# Designing a minibinder against a Variovorax Knr4/Smi1-like protein

The surface this binder covers combines a helical patch of charged and aromatic side chains with glycine-rich loops whose backbone is open to hydrogen bonding. It belongs to a Knr4/Smi1-like domain-containing protein from an unclassified Variovorax, and the sequence shown may be just one domain of that protein. All structures and binding effects described here come from computation, and none has been measured.

Target sequence: MNLEDPFRAVEEWSGCAISQPLRALLSSLGDTTVGDLAHFYAPVDLLERNETYETRTYCPGWLTIGDDGGGSAIVVAPDRWPTAVYLVGHGSMSRADFVEVAEDLREWISSDCSCRFPR

Starting binder, 94 residues: QGSYSKTVTVERKDGEKVKITVQIGPPGFFIVANLPDGEEVILKLRPEDITEEKKELMEKVLKKAIANPEKAKEIMKEVAKKHDIKELKVFKRR

A model of the two together, with the target as the first chain:
């Protein structure tokens, strides 16, 4: 994979386009924790993370962009902007179990991801 | 169809905390250890590989890691190697 586009591999694997604002935001965050619990992945790690949690299989059309350090994935619809933020346990990954924690990812991050995480 | 999730926070002797999560559901049986140095160790048993023997093994790994948080990573790696559990991943904060 060409290092010039760290998102290409996960786009090709998932079949999902990642919107330009989401690409910019994830690149800006890198591998970091925002607030106490929201860990966001570096773009180069997205493919391996999503393969591990099998996002394509269990919630196709969604992308795992981080986790809460307690067994829940942070998932978004990657082709939409603004994009709402959901949590789901790694042992589920089912859309029926998604819990919306923010209506807008950028706003959520700006609030230091202060919404209470489900456990 | 159902899923199960539980997280336990345990303290090492130096006061640092290890978070150990077990999750069981359609994607498989996961044990996840979040370590104070920023490592996340994931031991995953895929659904097609689940047997009663392997379930008991995963339960033993969980209990040992909780009882010995200083060696949680070593316990998970040793069991994966010894019992040919292929899905062990270690992610490190950049």
């Amino acid at each position: 994979m060409n290092l010039e586009d760290p998102f290409r591999a996960v786009e090709e694997w998932s079949g999902c386009a990642i919107s330009q604002p989401l690409r910019a935001l994830l690149s800006s965050l890198g591998d970091t924790t925002v607030g106490d619990l929201a860990h966001f992945y570096a773009p180069v790690d997205l493919l391996e993370r999503n393969e591990t949690y099998e996002t394509r299989t269990y919630c196709p059309g969604w992308l795992t962009i981080g986790d809460d350090g307690g067994g829940s994935a942070i998932v978004v619809a990657p082709d939409r902007w603004p994009t709402a933020v959901y949590l789901v346990g790694h042992g589920s990954m089912s859309r029926a179990d998604f819990v919306e924690v923010a209506e807008d990812l950028r706003e959520w991050i700006s609030s230091d991801c202060s919404c209470r995480f489900p456990r | 169809q159902g899923s199960y999730s539980k997280t336990v926070t345990v303290e090492r002797k130096d006061g640092e905390k290890v978070k150990i999560t077990v999750q069981i559901g359609p994607p498989g049986f996961f044990i996840v250890a979040n370590l104070p140095d920023g490592e996340e160790v994931i031991l995953k048993l895929r659904p097609e590989d689940i047997t009663e023997e392997k379930k008991e093994l995963m339960e033993k790994v969980l209990k040992k890691a909780i009882a010995n948080p200083e060696k949680a990573k070593e316990i998970m790696k040793e069991v994966a190697k010894k019992h040919d559990i292929k899905e062990l991943k270690v992610f490190k904060r950049r």

The target's helical patch includes Glu48, Arg49, Thr52 and Tyr53, with Tyr58 nearby, and its loops include Gly69 to Gly71 and His90 to Met93. The binder meets them with its strands and connecting loops. Every mutation is in the binder, and each mutant is built on and compared with the incumbent, the best design so far.

## Phe91Ile

The Phe91Ile mutant is expected to be a weaker binder than the starting design. Phe91, in the binder's fifth strand, lies against the target's Glu48 and Arg49, whose long side chains offer a ring some nonpolar surface. With isoleucine, the model cannot place the binder reliably, suggesting that hydrophobicity alone is insufficient.

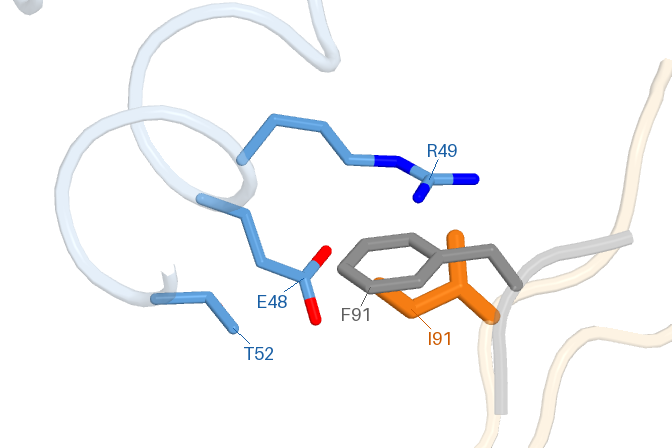
Phe91Ile beside the target's Glu48, Arg49 and Thr52, with the old side chain gray, the new one orange and target residues blue. Each close-up shows one of several predicted models, with close polar atoms joined by dashes; a bond that most other predictions lack is treated as absent in the text.

## Phe91Ala

With Phe91Ala, the prediction is a much weaker binder. Again, no dependable binding arrangement emerges. A methyl group presumably leaves bare most of the surface that the ring covers on the target's Glu48 and Arg49.

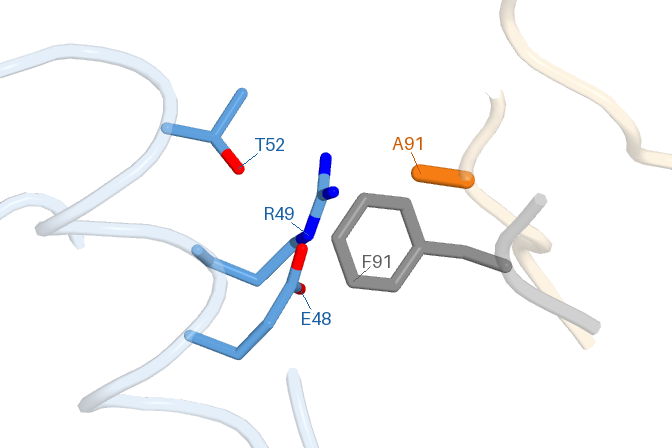
Phe91Ala with the target's Glu48, Arg49 and Thr52.

## Gln23Glu + Val32Ile + Ala67Lys

Together, Gln23Glu + Val32Ile + Ala67Lys are expected to give a stronger binder. In the second strand, Gln23 hydrogen-bonds to the backbone of the target's Gly71 and rests against Gly71 and His90. Glu23 keeps that packing, adds Gly89 and bonds instead to the backbone of Gly91, plausibly because a carboxylate accepts hydrogen bonds well from backbone NH groups.

Ile32, in the third strand, newly grazes the target's Gly70 and His90, while binder position 67, in a helix, has no lasting target contact before or after. The credit cannot be divided, and all three mutations enter the incumbent.

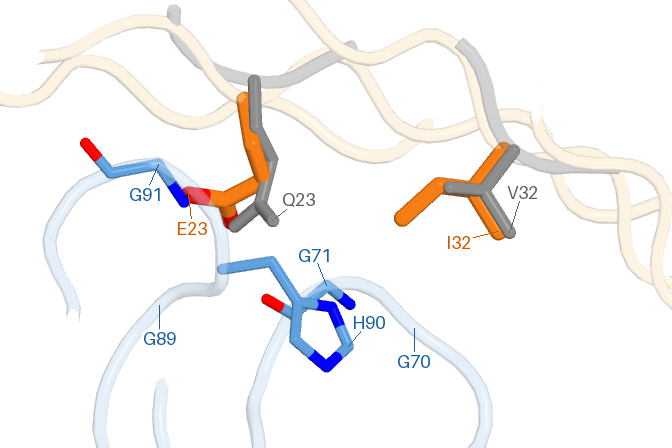
Gln23Glu and Val32Ile near the target's Gly70, Gly71, Gly89, His90 and Gly91.

## Val90Phe

Val90Phe also yields what is expected to be a stronger binder, and it is carried forward. Neither side chain at this fifth-strand position holds a contact with the target, and the binder's Arg46 loses its salt bridge to the target's Glu54. The contacts do not explain the gain, though better packing within the binder is one possibility.

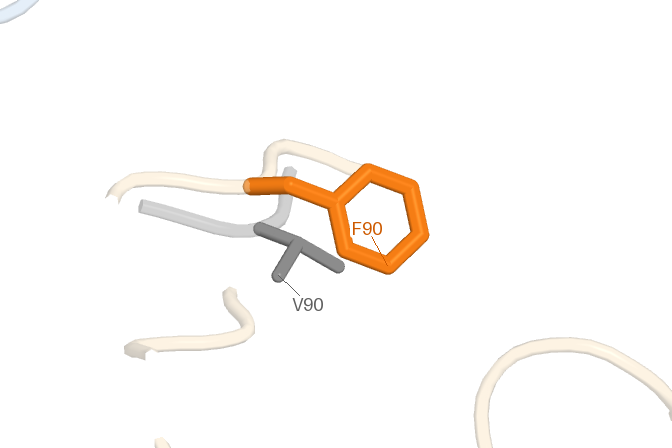
Val90Phe, with no target residue close enough to be drawn.

## Lys89Pro

A much weaker binder is expected from Lys89Pro. In the incumbent, Lys89 forms a salt bridge with the target's Glu48, whereas the mutant's placement is uncertain. Proline removes both the charge and a backbone NH, so it may distort the fifth strand, which also carries Phe91.

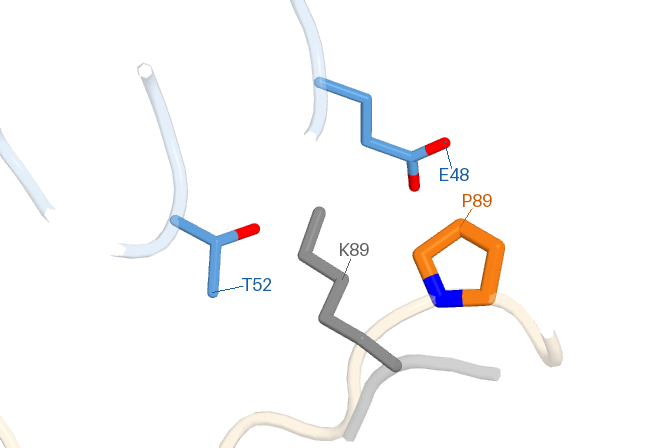
Lys89Pro laid onto the earlier design's pose, with the target's Glu48 and Thr52.

## Phe91Lys

Phe91Lys is expected to make the binder far weaker. Lysine might seem a good partner for the target's Glu48, but it leaves the Glu48 and Arg49 patch and only brushes Asp31. The binder's Leu88, Phe90 and Lys92 now meet the target's Thr52, Arg49 and His39 respectively, and the Lys89 salt bridge disappears. This rearrangement suggests that the ring of Phe91 holds the strand in position.

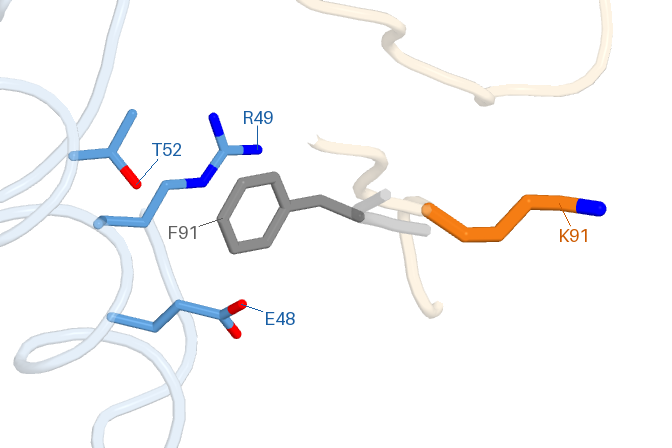
Phe91Lys alongside the target's Glu48, Arg49 and Thr52.

## Pro27Asp

For Pro27Asp, the expectation is a weaker binder. Pro27 sits in a binder loop, nestled against the target's Glu54, Tyr58, Gly91, Ser92 and Met93. Aspartate keeps only Tyr58 and Gly91, although its backbone gains a hydrogen bond to that of Gly91. The binder's Glu23 also loses its bond to the backbone of the target's His90. A carboxylate may fit poorly in this partly nonpolar niche near Glu54.

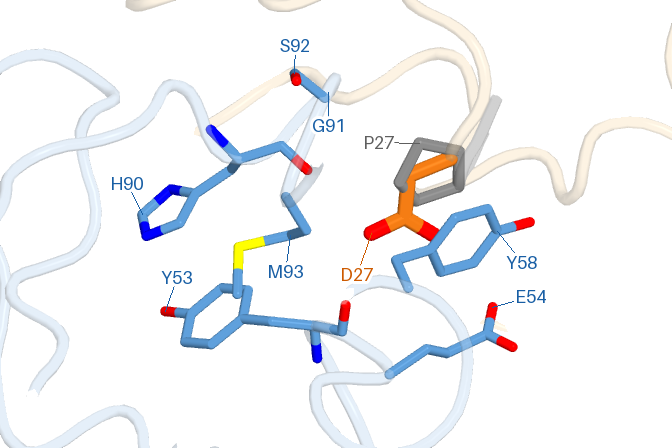
Pro27Asp among the target's Glu54, Tyr58, Gly91, Ser92 and Met93.

## Glu23His + Phe91Trp + Lys92His

The combination Glu23His + Phe91Trp + Lys92His is expected to be a far weaker binder. His23 trades glutamate's hydrogen bonds with the backbone of the target's His90 and Gly91 for one with Gly71. Trp91 still covers the target's Glu48 and Arg49 and reaches Asp45, while His92, like lysine, only skims Asp31. Either the lost carboxylate or the bulkier ring could be responsible, since neither is tested alone.

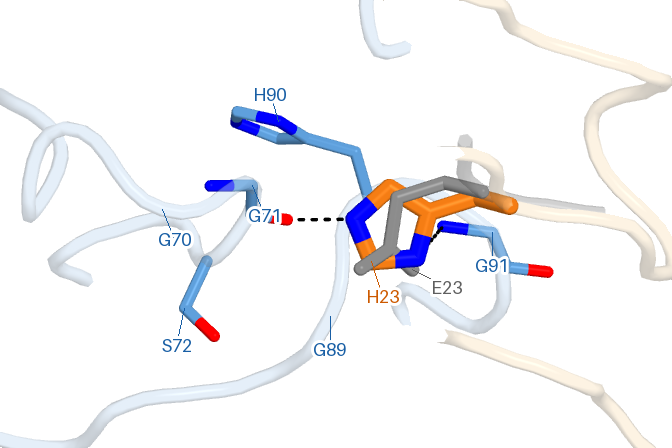
Glu23His near the target's Gly71, Gly89, His90 and Gly91.

## Glu40Leu

Glu40Leu gives what is expected to be a much weaker binder. Glu40, in the fourth strand, pairs with the target's Arg49 but also lies near the like-charged Asp67. With leucine, the model finds no trustworthy complex. A branched nonpolar side chain may sit badly between these charges, though this result cannot separate its shape from the loss of the salt bridge.

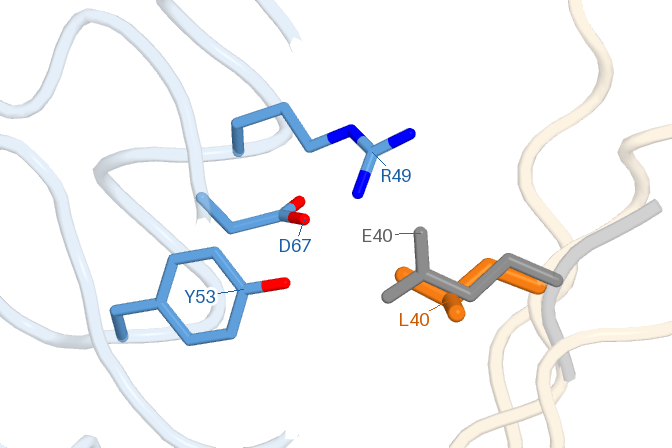
Glu40Leu with the target's Arg49, Tyr53 and Asp67.

## Phe30Ser

The Phe30Ser mutant is expected to be far weaker as a binder. Phe30, in the third strand, makes only light contact with the target's Thr52, Tyr53 and His90, yet serine leaves the docking unresolved. The ring may fill space between the two proteins or support the binder's fold in a way that its sparse contacts understate.

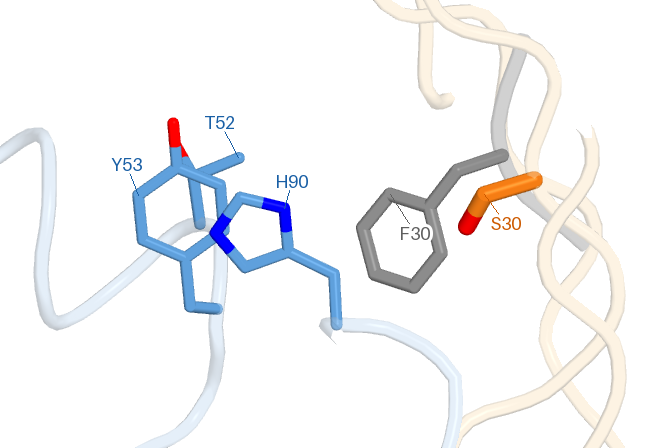
Phe30Ser facing the target's Thr52, Tyr53 and His90.

## Thr21His

From Thr21His comes a binder predicted to be much weaker. Thr21, in the second strand, rests on the target's Gly70. Histidine spreads over Gly70 and Gly71, while the binder's Glu23 shifts its packing from Gly71 to Gly91. The larger ring probably crowds a close approach to the glycine loop.

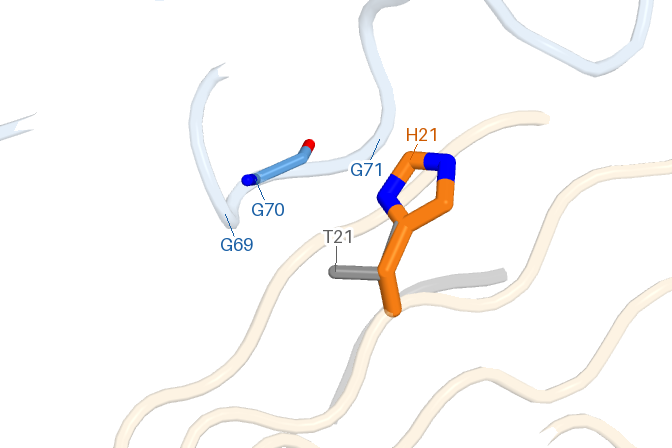
Thr21His against the target's Gly69, Gly70 and Gly71.

## Pro26Leu

Pro26Leu is expected to produce a weaker binder. Like proline, leucine at this loop position packs against the target's Tyr58 and hydrogen-bonds to it through the backbone, and it adds a backbone bond to Gly91. Elsewhere, the binder's Arg46 regains its salt bridge while Lys89 loses its own. The contacts offer no clear explanation, but the loop may miss proline's rigidity.

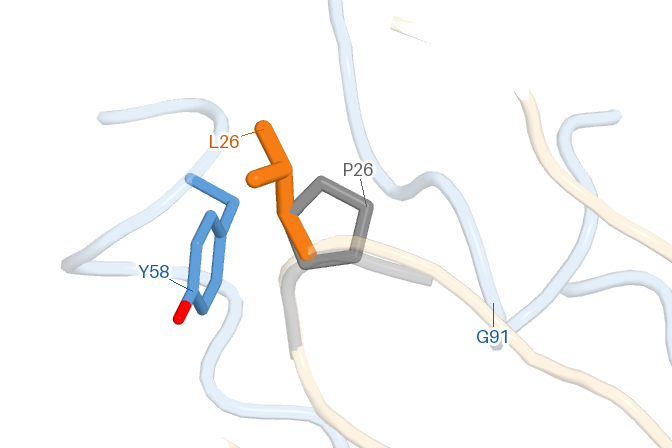
Pro26Leu beside the target's Tyr58 and Gly91.

## Arg12Leu + Glu23Gln + Ile32Val

A far weaker binder is the expected result of Arg12Leu + Glu23Gln + Ile32Val, which restores two starting residues. Gln23 bonds to the backbone of the target's Gly71, His90 and Gly91 but no longer packs against Gly89. Val32 loses isoleucine's light touch on His90, and the binder's Thr21 comes away from Gly70. Position 12, in the first strand, has no persistent target contact either way. The result is consistent with Glu23 and Ile32 being useful, but Arg12Leu could contribute to the loss.

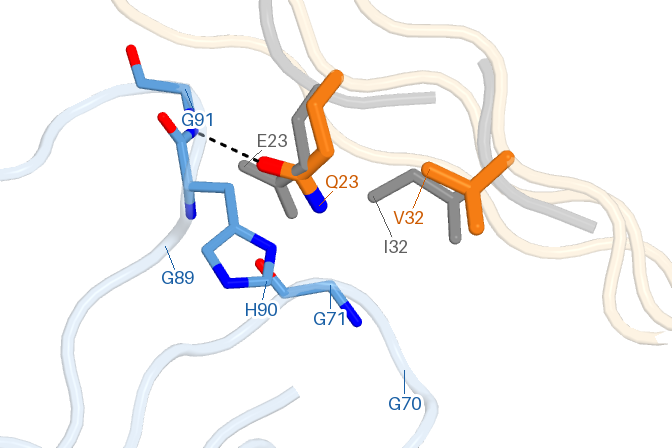
Glu23Gln and Ile32Val near the target's Gly70, Gly71, Gly89, His90 and Gly91.

## Pro26Met + Asn34Gln + Arg94Lys

With Pro26Met + Asn34Gln + Arg94Lys, the binder is expected to be weaker. Met26 behaves like Leu26, keeping the target's Tyr58 and adding a backbone bond to Gly91. Gln34 in the third strand and the terminal Lys94 turn glancing contacts with the target's Gly69 and Asp31 into firmer ones, but Thr21 loses Gly70. Replacing proline may again be costly, though no single mutation can be blamed.

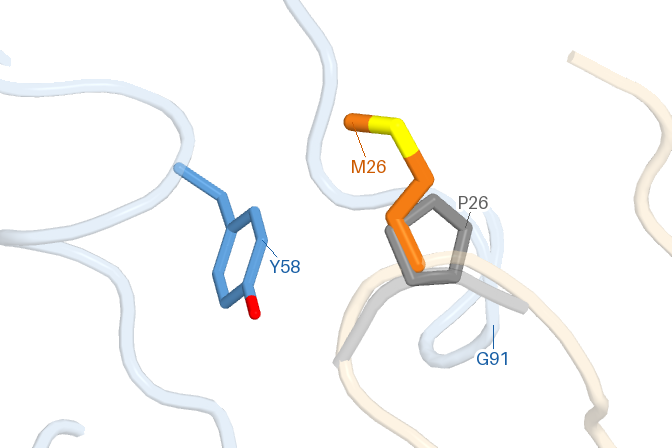
Pro26Met next to the target's Tyr58 and Gly91.

## Glu40Met

Glu40Met is expected to be about as strong a binder as the incumbent, which stays in place. Methionine gives up the salt bridge to the target's Arg49 and packs against Asp67, removing the like-charge pairing. The binder gains packing around the target's His90 and Gly91, while its Thr7 and Lys19 lose hydrogen bonds to the Gly70 and Gly69 backbone.

The salt bridge therefore appears dispensable. Leucine's much poorer showing may reflect its branching, since methionine and glutamate are both flexible.

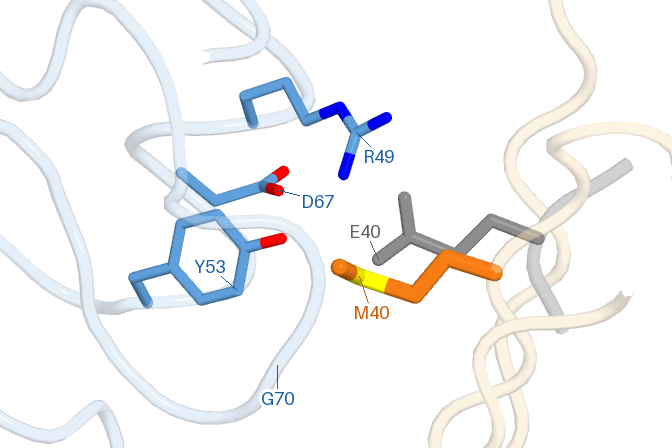
Glu40Met with the target's Arg49, Tyr53, Asp67 and Gly70.

## Pro27Met

The prediction for Pro27Met is a far weaker binder. Methionine retains all of proline's partners, reaches the target's Tyr53 and forms the backbone bond to Gly91. However, the binder's Glu23 loses its hold on the target's His90, and Pro26 loses its hydrogen bond to Tyr58. The long side chain may be too bulky, displacing its neighbors even as it adds contacts.

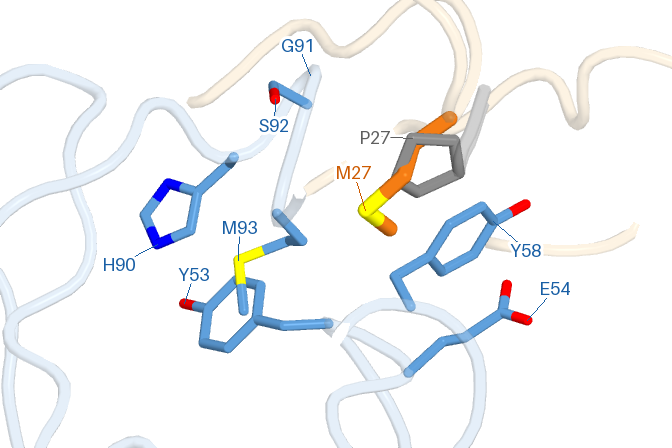
Pro27Met among the target's Tyr53, Glu54, Tyr58, Gly91, Ser92 and Met93.

## Phe91Arg

Phe91Arg is expected to be a much weaker binder. The model gives no credible placement once the phenyl ring on the target's Glu48 and Arg49 is gone. Arginine has a flat end group, but its charge may be unwelcome beside Arg49. Like isoleucine, alanine and lysine, it apparently cannot supply the ring's broad nonpolar face.

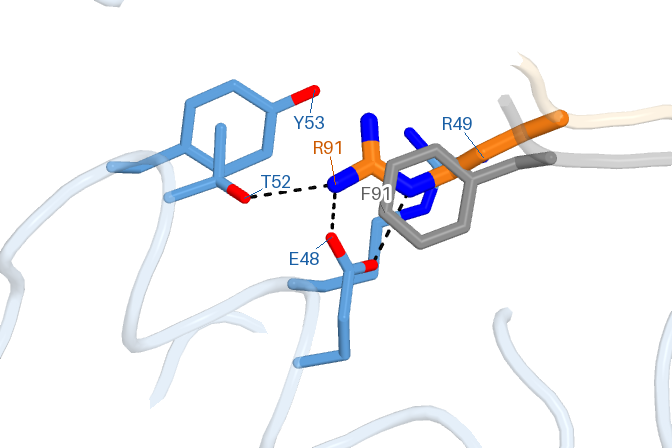
Phe91Arg near the target's Glu48, Arg49, Thr52 and Tyr53.

## Pro27Ala

Pro27Ala is expected to be a far stronger binder and becomes the incumbent. Alanine keeps the packing on the target's Tyr58, Gly91, Ser92 and Met93, drops Glu54, and offers a backbone NH that proline lacks, forming a bond with the Gly91 backbone. The binder's Phe30 also settles against Gly91, although Pro26 leaves Tyr58 and Glu23 no longer packs on His90.

Aspartate and methionine gain the same backbone bond and Phe30 contact, so these alone cannot explain the improvement. Alanine probably allows them without adding charge or bulk.

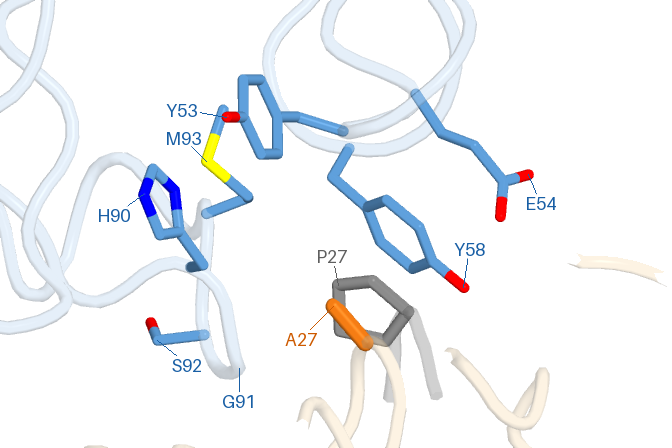
Pro27Ala among the target's Glu54, Tyr58, Gly91, Ser92 and Met93.

## The final design

The best design overall carries Gln23Glu + Pro27Ala + Val32Ile + Ala67Lys + Val90Phe. Its interface is modelled with confidence, and it is expected to be a far stronger binder than the starting design.

Final sequence: QGSYSKTVTVERKDGEKVKITVEIGPAGFFIIANLPDGEEVILKLRPEDITEEKKELMEKVLKKAIKNPEKAKEIMKEVAKKHDIKELKFFKRR

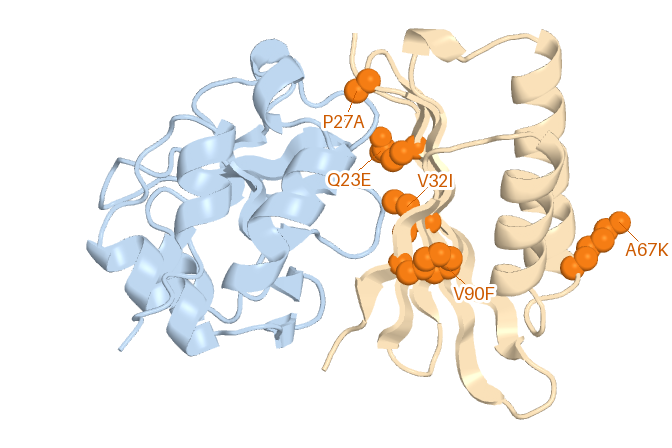
The whole final complex, with the target pale blue, the binder pale orange and side chains that differ from the start as orange spheres.

## What this target wants from a binder

At the target's glycine-rich loops, the predictions favor compact side chains and hydrogen bonds to the backbone. Alanine at binder position 27 fits against Tyr58 and Gly91 to Met93, and threonine at 21 lies close on Gly70. Glutamate at 23 bonds to the His90 and Gly91 backbone, though its benefit is seen only alongside other mutations.

At the helical patch, they favor phenylalanine at binder position 91, over Glu48 and Arg49, and at 30, by Tyr53 and His90. Position 40 accepts flexible glutamate or methionine. Proline at 26 and phenylalanine at 90 are also preferred, despite making no steady target contact in the final model.

The predictions argue against bulk at 21 or 27, aspartate at 27, leucine at 40, proline at 89, and nonaromatic replacements for Phe30 or Phe91. On this surface, extra contacts are a poor guide unless the new side chain also fits.